The target is large ribosomal subunit protein bL21 from unclassified Planctomycetota, possibly just one domain of it.

Target sequence: MYAVVDINSRQYIVEEGQRLLVDLQQDSPGESVEFDRVLLLGGQDDGTVVGKPTIEGAKVVADIVDHQRLKKIQVRTYKRRKNFRRHKGHRQPMTEVQISKIVTP

Starting minibinder: VAFERLIRRIRRRIRRLARRRGSETLRTLLRIVELAGRKYRRIRRRRGRSRRQRRRIRRIIRIMRDILREFLRILREL

The predicted pose of the binder on its target:
């Protein structure tokens, strides 16, 4: 079973037990968070449920694993090749979570 | 290539249906199709992955393909 969840205007495909990076959450490592904007539930015998825009009563429970910063950045220079090899590191704050449960309605 | 063709087919169908009738379901389907497209492009461009990362990527692609196949079924019923 898997779900598509909307977290901070980004969508994520998640499964129970999966670890993933999401935008920074305020919760501390060791705490749990619930994401209630579930757009799709799938991979079950009863077929696929699609939200309108969300599925009421559905939620994704996750445990906060750690906060970290990404070191990778997409560099886009218009027509100026001089900056092509430049590495300007922007460290976007992220939270690693582990999906503990996908709750269906 | 086949995955991208599936995405384009579904996107085109949704947009045609949305012009004739507004639906929250169609809007949600389109959001998820666009997610699948963006994620597939990122996966295809990135290299230098570990064995664990490759296993995870294969599973994500399988899930996205399953989602898109279900969308074809849903759209036939609309």
């Amino acid at each position: 079973m898997y779900a598509v969840v909307d977290i901070n205007s980004r969508q994520y495909i998640v499964e129970e037990g999966q670890r993933l990076l999401v935008d920074l959450q305020q919760d501390s490592p060791g705490e749990s968070v619930e994401f209630d904007r579930v757009l799709l539930l799938g991979g079950q015998d009863d077929g696929t449920v699609v939200g309108k825009p969300t599925i009421e009563g559905a939620k994704v429970v996750a445990d906060i694993v750690d906060h970290q910063r990404l070191k990778k950045i997409q560099v886009r220079t218009y027509k100026r090749r001089k900056n092509f090899r430049r590495h300007k590191g922007h460290r976007q704050p992220m939270t690693e979570v582990q999906i503990s449960k996908i709750v269906t309605p | 290539v086949a995955f991208e063709r599936l995405i384009r087919r579904i996107r085109r169908r949704i947009r045609r249906l949305a012009r004739r009738r507004g639906s929250e379901t169609l809007r949600t389907l389109l959001r998820i199709v666009e997610l699948a497209g963006r994620k597939y492009r990122r996966i295809r461009r990135r290299r230098g992955r570990s064995r664990r990362q490759r296993r995870r990527i294969r599973r994500i692609i399988r899930i996205m393909r399953d989602i898109l196949r279900e969308f074809l079924r849903i759209l036939r019923e609309l």

All structures and binding outcomes here are computational estimates, and none has been measured.

## Round 1

Does the binder substitution pair L35A/I74L strengthen, weaken or preserve binding?

Prediction: Preserves it, by this estimate. On helix 2, L35 rests against target Q11 and I13, while the smaller alanine reaches only Q11. On helix 3, position 74 loses its faint touch on target V50, and the pose shifts. Leucine at 35 seems dispensable. The starting design remains the incumbent, the best so far, on which each round builds.

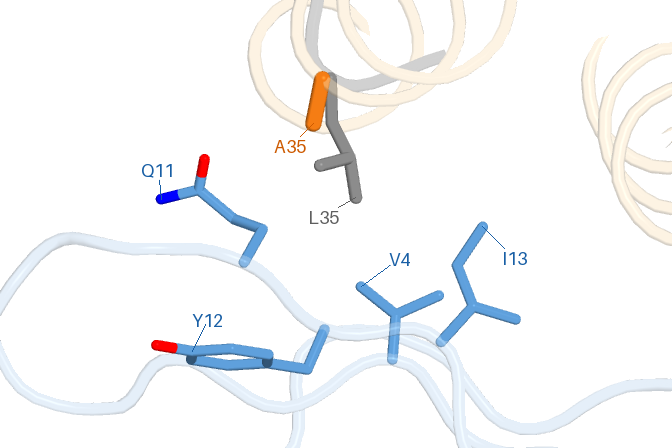
L35A beside target V4, Q11, Y12 and I13, with the old side chain gray, the new one orange and target residues blue. Throughout, dashed lines are the polar contacts of just the one model drawn; the text goes by what most predictions agree on, which may be fewer bonds.

## Round 2

Relative to the incumbent, would R44M/G48P raise or lower binding?

Prediction: Neither; it likely stays the same. Position 44 on helix 2 and position 48 in the following loop make no lasting target contact before or after, which may explain the tolerance. The incumbent stays.

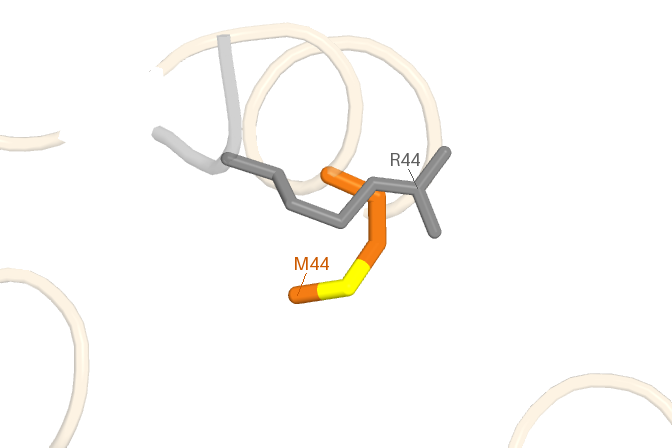
R44M, with no target residue near enough to draw.

## Round 3

Is I63Q/D66Y harmful or helpful?

Prediction: Very harmful, apparently. In the incumbent's helix 3, I63 lies against target Y2 and E15, and D66 hydrogen-bonds to that tyrosine. The variant cannot be placed reliably, so its contacts are unknown. A polar glutamine may cover the ring poorly, or the bulky new tyrosine may crowd it.

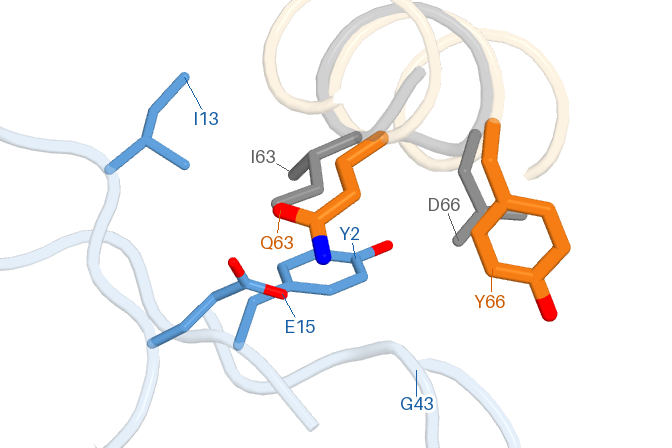
I63Q/D66Y laid onto the earlier design's pose, near target Y2, I13, E15 and G43.

## Round 4

Is binding worse or better with L35I/I63L?

Prediction: Much worse. I35 keeps target Q11 but loses I13. L63 retains target Y2 and E15 and adds I13, yet binder D66 loses its hold on Y2. Since alanine at 35 was tolerated, suspicion falls on the altered shape at 63, though a branched isoleucine at 35 could also disturb its helix.

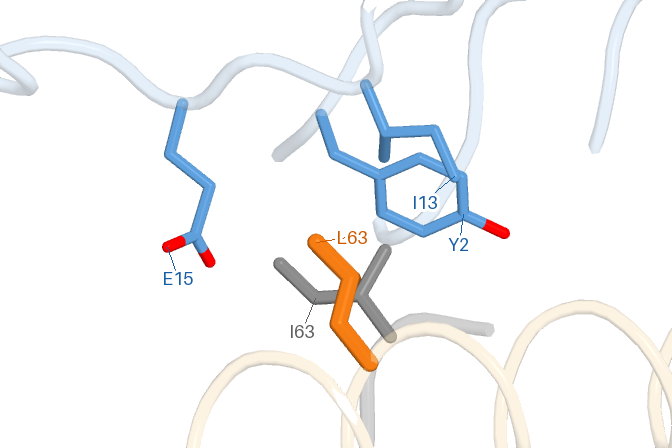
I63L with target Y2, I13 and E15.

## Round 5

Would you estimate that R31K/R59D strengthens, weakens or preserves binding?

Prediction: Preserves it, roughly. R31 on helix 2 gives up a salt bridge to target D6, its lysine replacement leaning on target Q11. R59 on helix 3 loses its bridge to target E15, leaving aspartate near a like charge. New contacts, including binder K39 with target I13, may compensate. Neither bridge looks essential, and the incumbent stays.

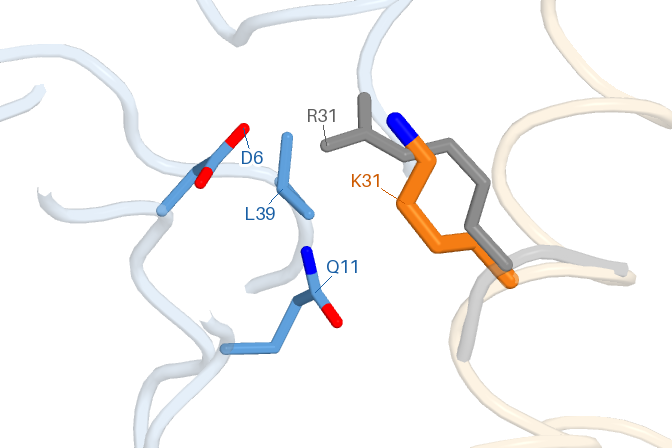
R31K with target D6, Q11 and L39.

## Round 6

Should R59H/I63F raise or lower binding relative to the incumbent?

Prediction: Lower it sharply, most likely. H59 only grazes target E15. F63 contacts target Y2, I13 and E15, but binder I67 leaves target L40. Losing the bridge at 59 was tolerable in round 5, so the likelier problem is a phenyl ring too large for this site.

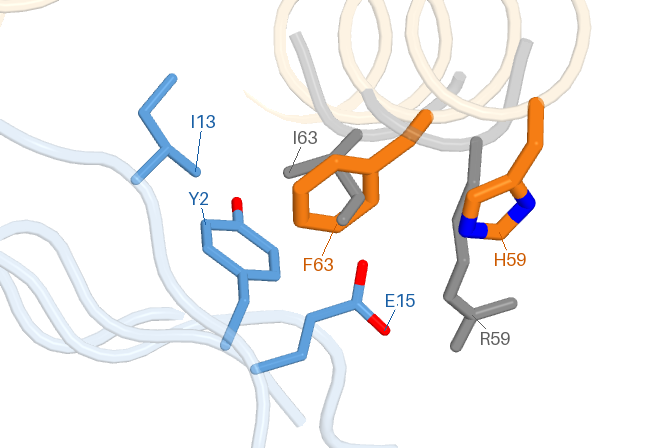
I63F/R59H with target Y2, I13 and E15.

## Round 7

Does I63E/D66Y harm or help?

Prediction: It apparently harms a great deal, and no dependable pose emerges. Glutamate would put negative charge where isoleucine met target Y2 and the acidic E15, while tyrosine replaces the aspartate that bonded to Y2. Round 3 shares D66Y, so blame cannot be pinned on position 63.

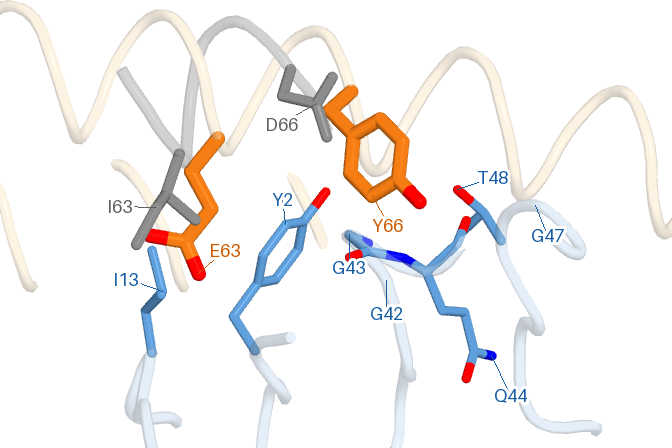
I63E/D66Y laid onto the earlier design's pose, near target Y2, I13, G42, G43, Q44, G47 and T48.

## Round 8

Does E24W/T28I make binding worse or better?

Prediction: Far worse, with the variant's placement uncertain. Early in the incumbent's helix 2, E24 lies along target K52, while T28 sits against target V50 and G51 and hydrogen-bonds to the G51 backbone. Isoleucine lacks threonine's hydroxyl and tryptophan adds considerable bulk; either could upset the fit to this loop.

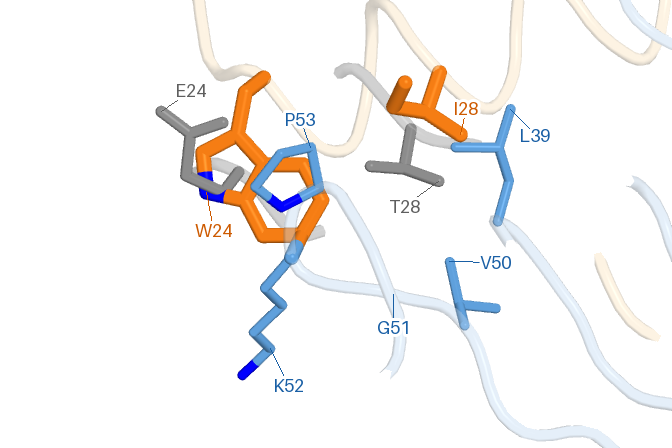
T28I/E24W with target L39, V50, G51, K52 and P53.

## Round 9

What is your estimate for L29K/R38N: stronger, weaker or preserved binding?

Prediction: Much weaker. On helix 2, L29 covers target V50, whereas lysine merely brushes V50 and G51. N38 loses arginine's hydrogen bond to target Q11, and binder T28 loses its bond to target G51. A charge plausibly suits the nonpolar valine poorly, although R38N may contribute. The starting design is still the incumbent.

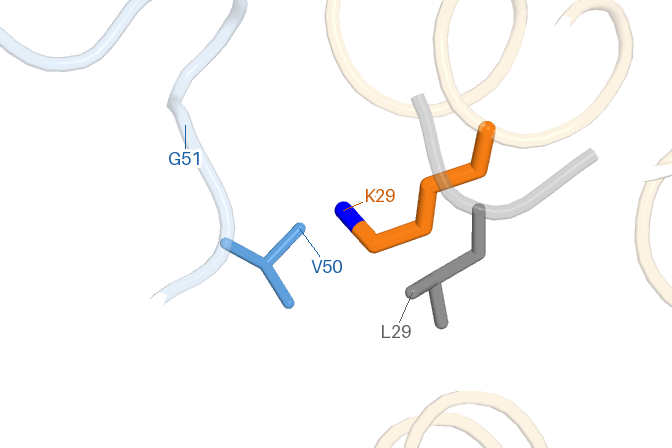
L29K with target V50 and G51.

## Round 10

Against the incumbent, would T25E/E70Q be expected to raise or lower binding?

Prediction: Raise it, most likely. On helix 2, T25 hardly reaches the target loop, but the longer glutamate lies against target V50 and K52. On helix 3, Q70 trades a hydrogen bond to target T48 for contact with both T48 and V50. Fuller coverage of V50 may explain the gain, and both substitutions enter the new incumbent.

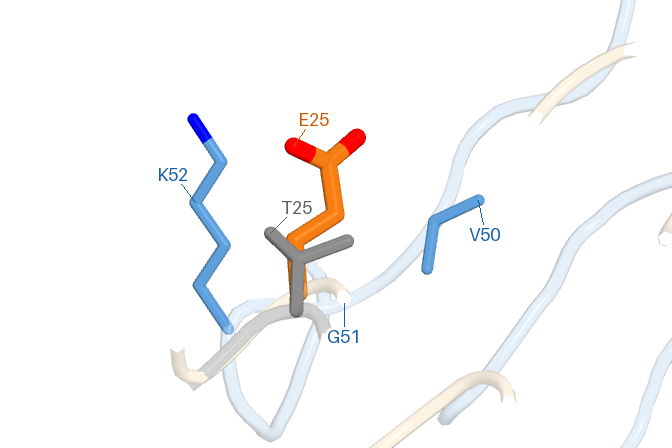
T25E with target V50, G51 and K52.

## Round 11

Is L29M/Y40H harmful or helpful?

Prediction: Helpful, apparently. Methionine, nonpolar like leucine but more flexible, keeps the contact with target V50. Position 40 on helix 2 stays off the interface. Binder I63, M64 and I67 regain contacts with target E15, I13 and Y2 respectively, lost in round 10, while some others lapse. Improved seating is plausible, but neither substitution can be credited alone. Both are carried forward.

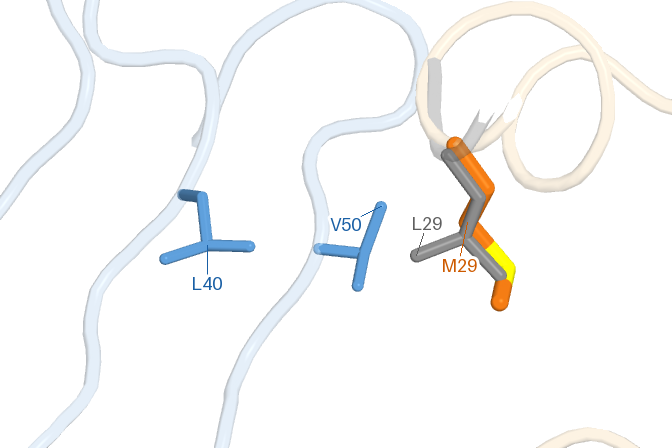
L29M with target L40 and V50.

## Round 12

Is binding worse or better with E24Y/R56S?

Prediction: Neither; about unchanged. Tyrosine lies against target K52 as glutamate did, so an aromatic ring can fit at 24, which points tentatively to T28I in round 8. On helix 3, serine loses R56's contact with target Q18 and its hydrogen bond to the target R19 backbone, at little apparent cost. The incumbent stays.

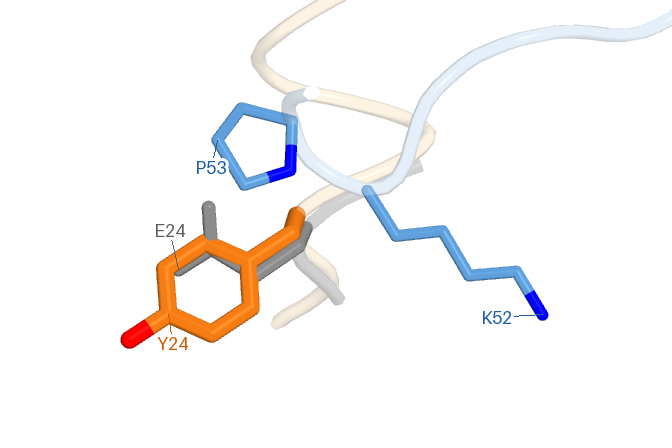
E24Y with target K52 and P53.

## Round 13

Does E25M/R56E strengthen, weaken or preserve binding?

Prediction: Preserves it, by this estimate. M25 reaches target V50 and K52 just as glutamate does, suggesting that length matters more than charge here. E56 only skims target Q18 and loses the bond to R19, again without evident penalty. Neither substitution is kept.

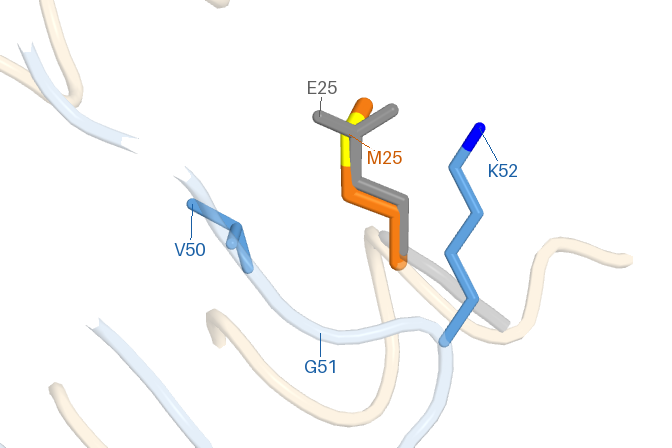
E25M with target V50, G51 and K52.

## Round 14

Would R56P/D66E raise or lower binding relative to the incumbent?

Prediction: Neither, most likely. Proline gives up position 56's contacts with target Q18 and R19. E66 stays against target Y2 without aspartate's hydrogen bond, so that bond appears optional, at least when an acidic side chain remains in contact. The incumbent holds.

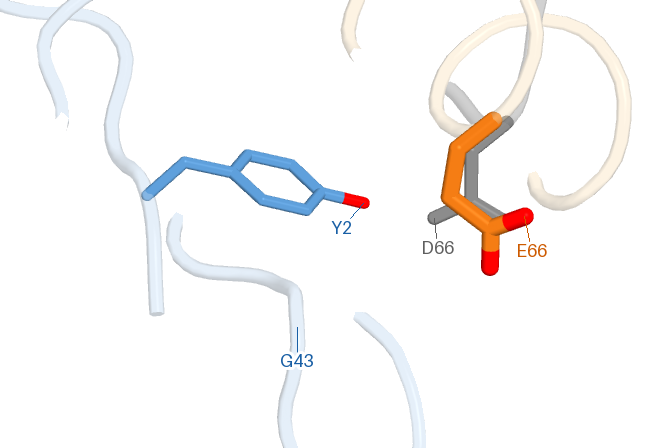
D66E with target Y2 and G43.

## Round 15

Does R59F/D66N harm or help?

Prediction: It harms, apparently. F59 touches target E15 but cannot form a salt bridge. N66 keeps the hydrogen bond to target Y2 while losing the close packing, and binder I63 leaves E15. Since the bridge was dispensable earlier, the cost may lie in an aromatic ring beside a carboxylate, or in the lost charge at 66. The incumbent stays.

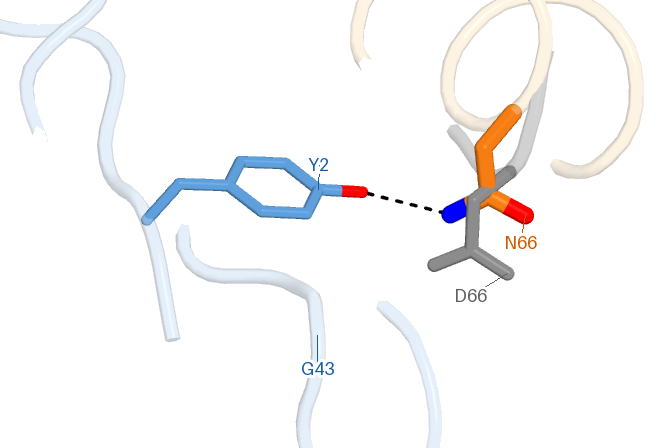
D66N with target Y2 and G43.

## Round 16

Is binding worse or better for I32V/I67M?

Prediction: Neither; much the same. On helix 2, I32 spans target V4, L39 and L40, while the shorter valine reaches only V4. On helix 3, M67 keeps target Y2 and L40 and adds a hydrogen bond from its backbone to Y2. Both may be tolerated, or their effects may cancel. Neither is kept.

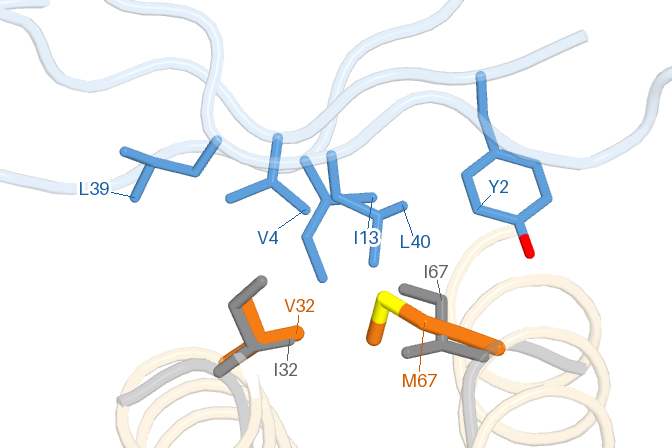
I67M/I32V with target Y2, V4, I13, L39 and L40.

## Round 17

By your estimate, does I10A/R62E strengthen, weaken or preserve binding?

Prediction: Strengthens it. Neither position 10 on helix 1 nor position 62 on helix 3 holds a target contact before or after, so the contacts do not explain the gain. An indirect effect on helix packing or the binder's strong positive charge is conceivable. Both substitutions join the incumbent.

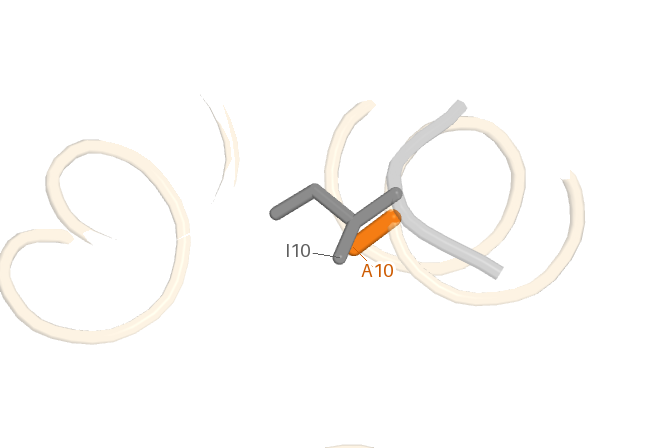
I10A, with no target residue close enough to show.

## Round 18

Relative to the incumbent, should F71L/E77Q raise or lower binding?

Prediction: Neither, most likely. On helix 3, F71 rests on target L40 and V50, which the smaller leucine scarcely reaches. Position 77 remains off the interface. The full aromatic contact seems unnecessary, and the incumbent stays.

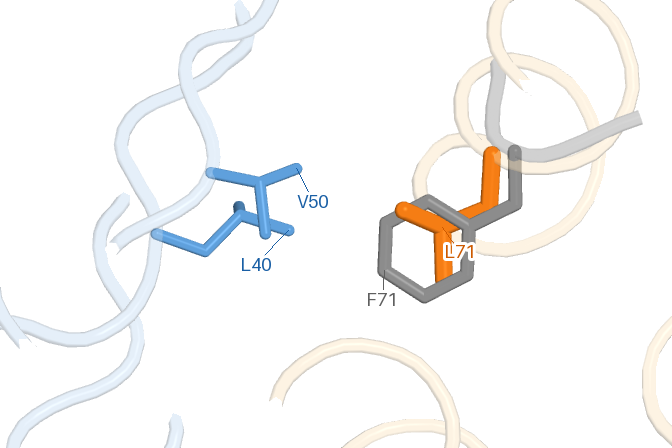
F71L with target L40 and V50.

## What the predictions favor

The best design overall comes from round 17 and carries I10A/T25E/L29M/Y40H/R62E/E70Q. It is predicted to bind far better than the start, with a confidently modelled interface.

Final sequence: VAFERLIRRARRRIRRLARRRGSEELRTMLRIVELAGRKHRRIRRRRGRSRRQRRRIRRIIEIMRDILRQFLRILREL

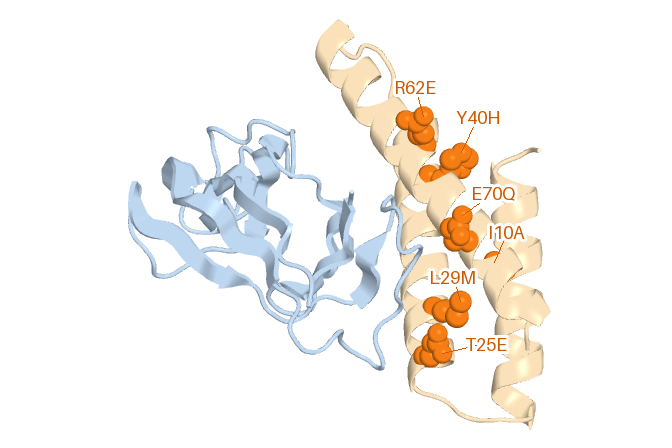
The final complex, with the target pale blue, the binder pale orange and side chains that differ from the start as orange spheres.

The predictions favor helices 2 and 3 covering the target's strand residues Y2, V4, I13, L39 and L40, together with its loop from T48 to K52. Because substitutions came in pairs, individual preferences are inferences.

At the loop, they favor a long side chain at binder 25, threonine at 28 for the target G51 backbone, nonpolar methionine at 29 and glutamine at 70. Over the strands, they favor isoleucine at binder 63, an acidic residue at 66 beside target Y2, and nonpolar residues at 32, 67 and 71, where size is more forgiving. Binder position 56 accepts very different residues, and the salt bridges from 31 and 59 appear optional.

They argue against replacing binder I63, since every variant doing so is predicted to bind far worse. They also warrant caution over isoleucine at 28 or 35, lysine at 29, asparagine at 38 or 66, tryptophan at 24, an aromatic ring at 59 and tyrosine at 66.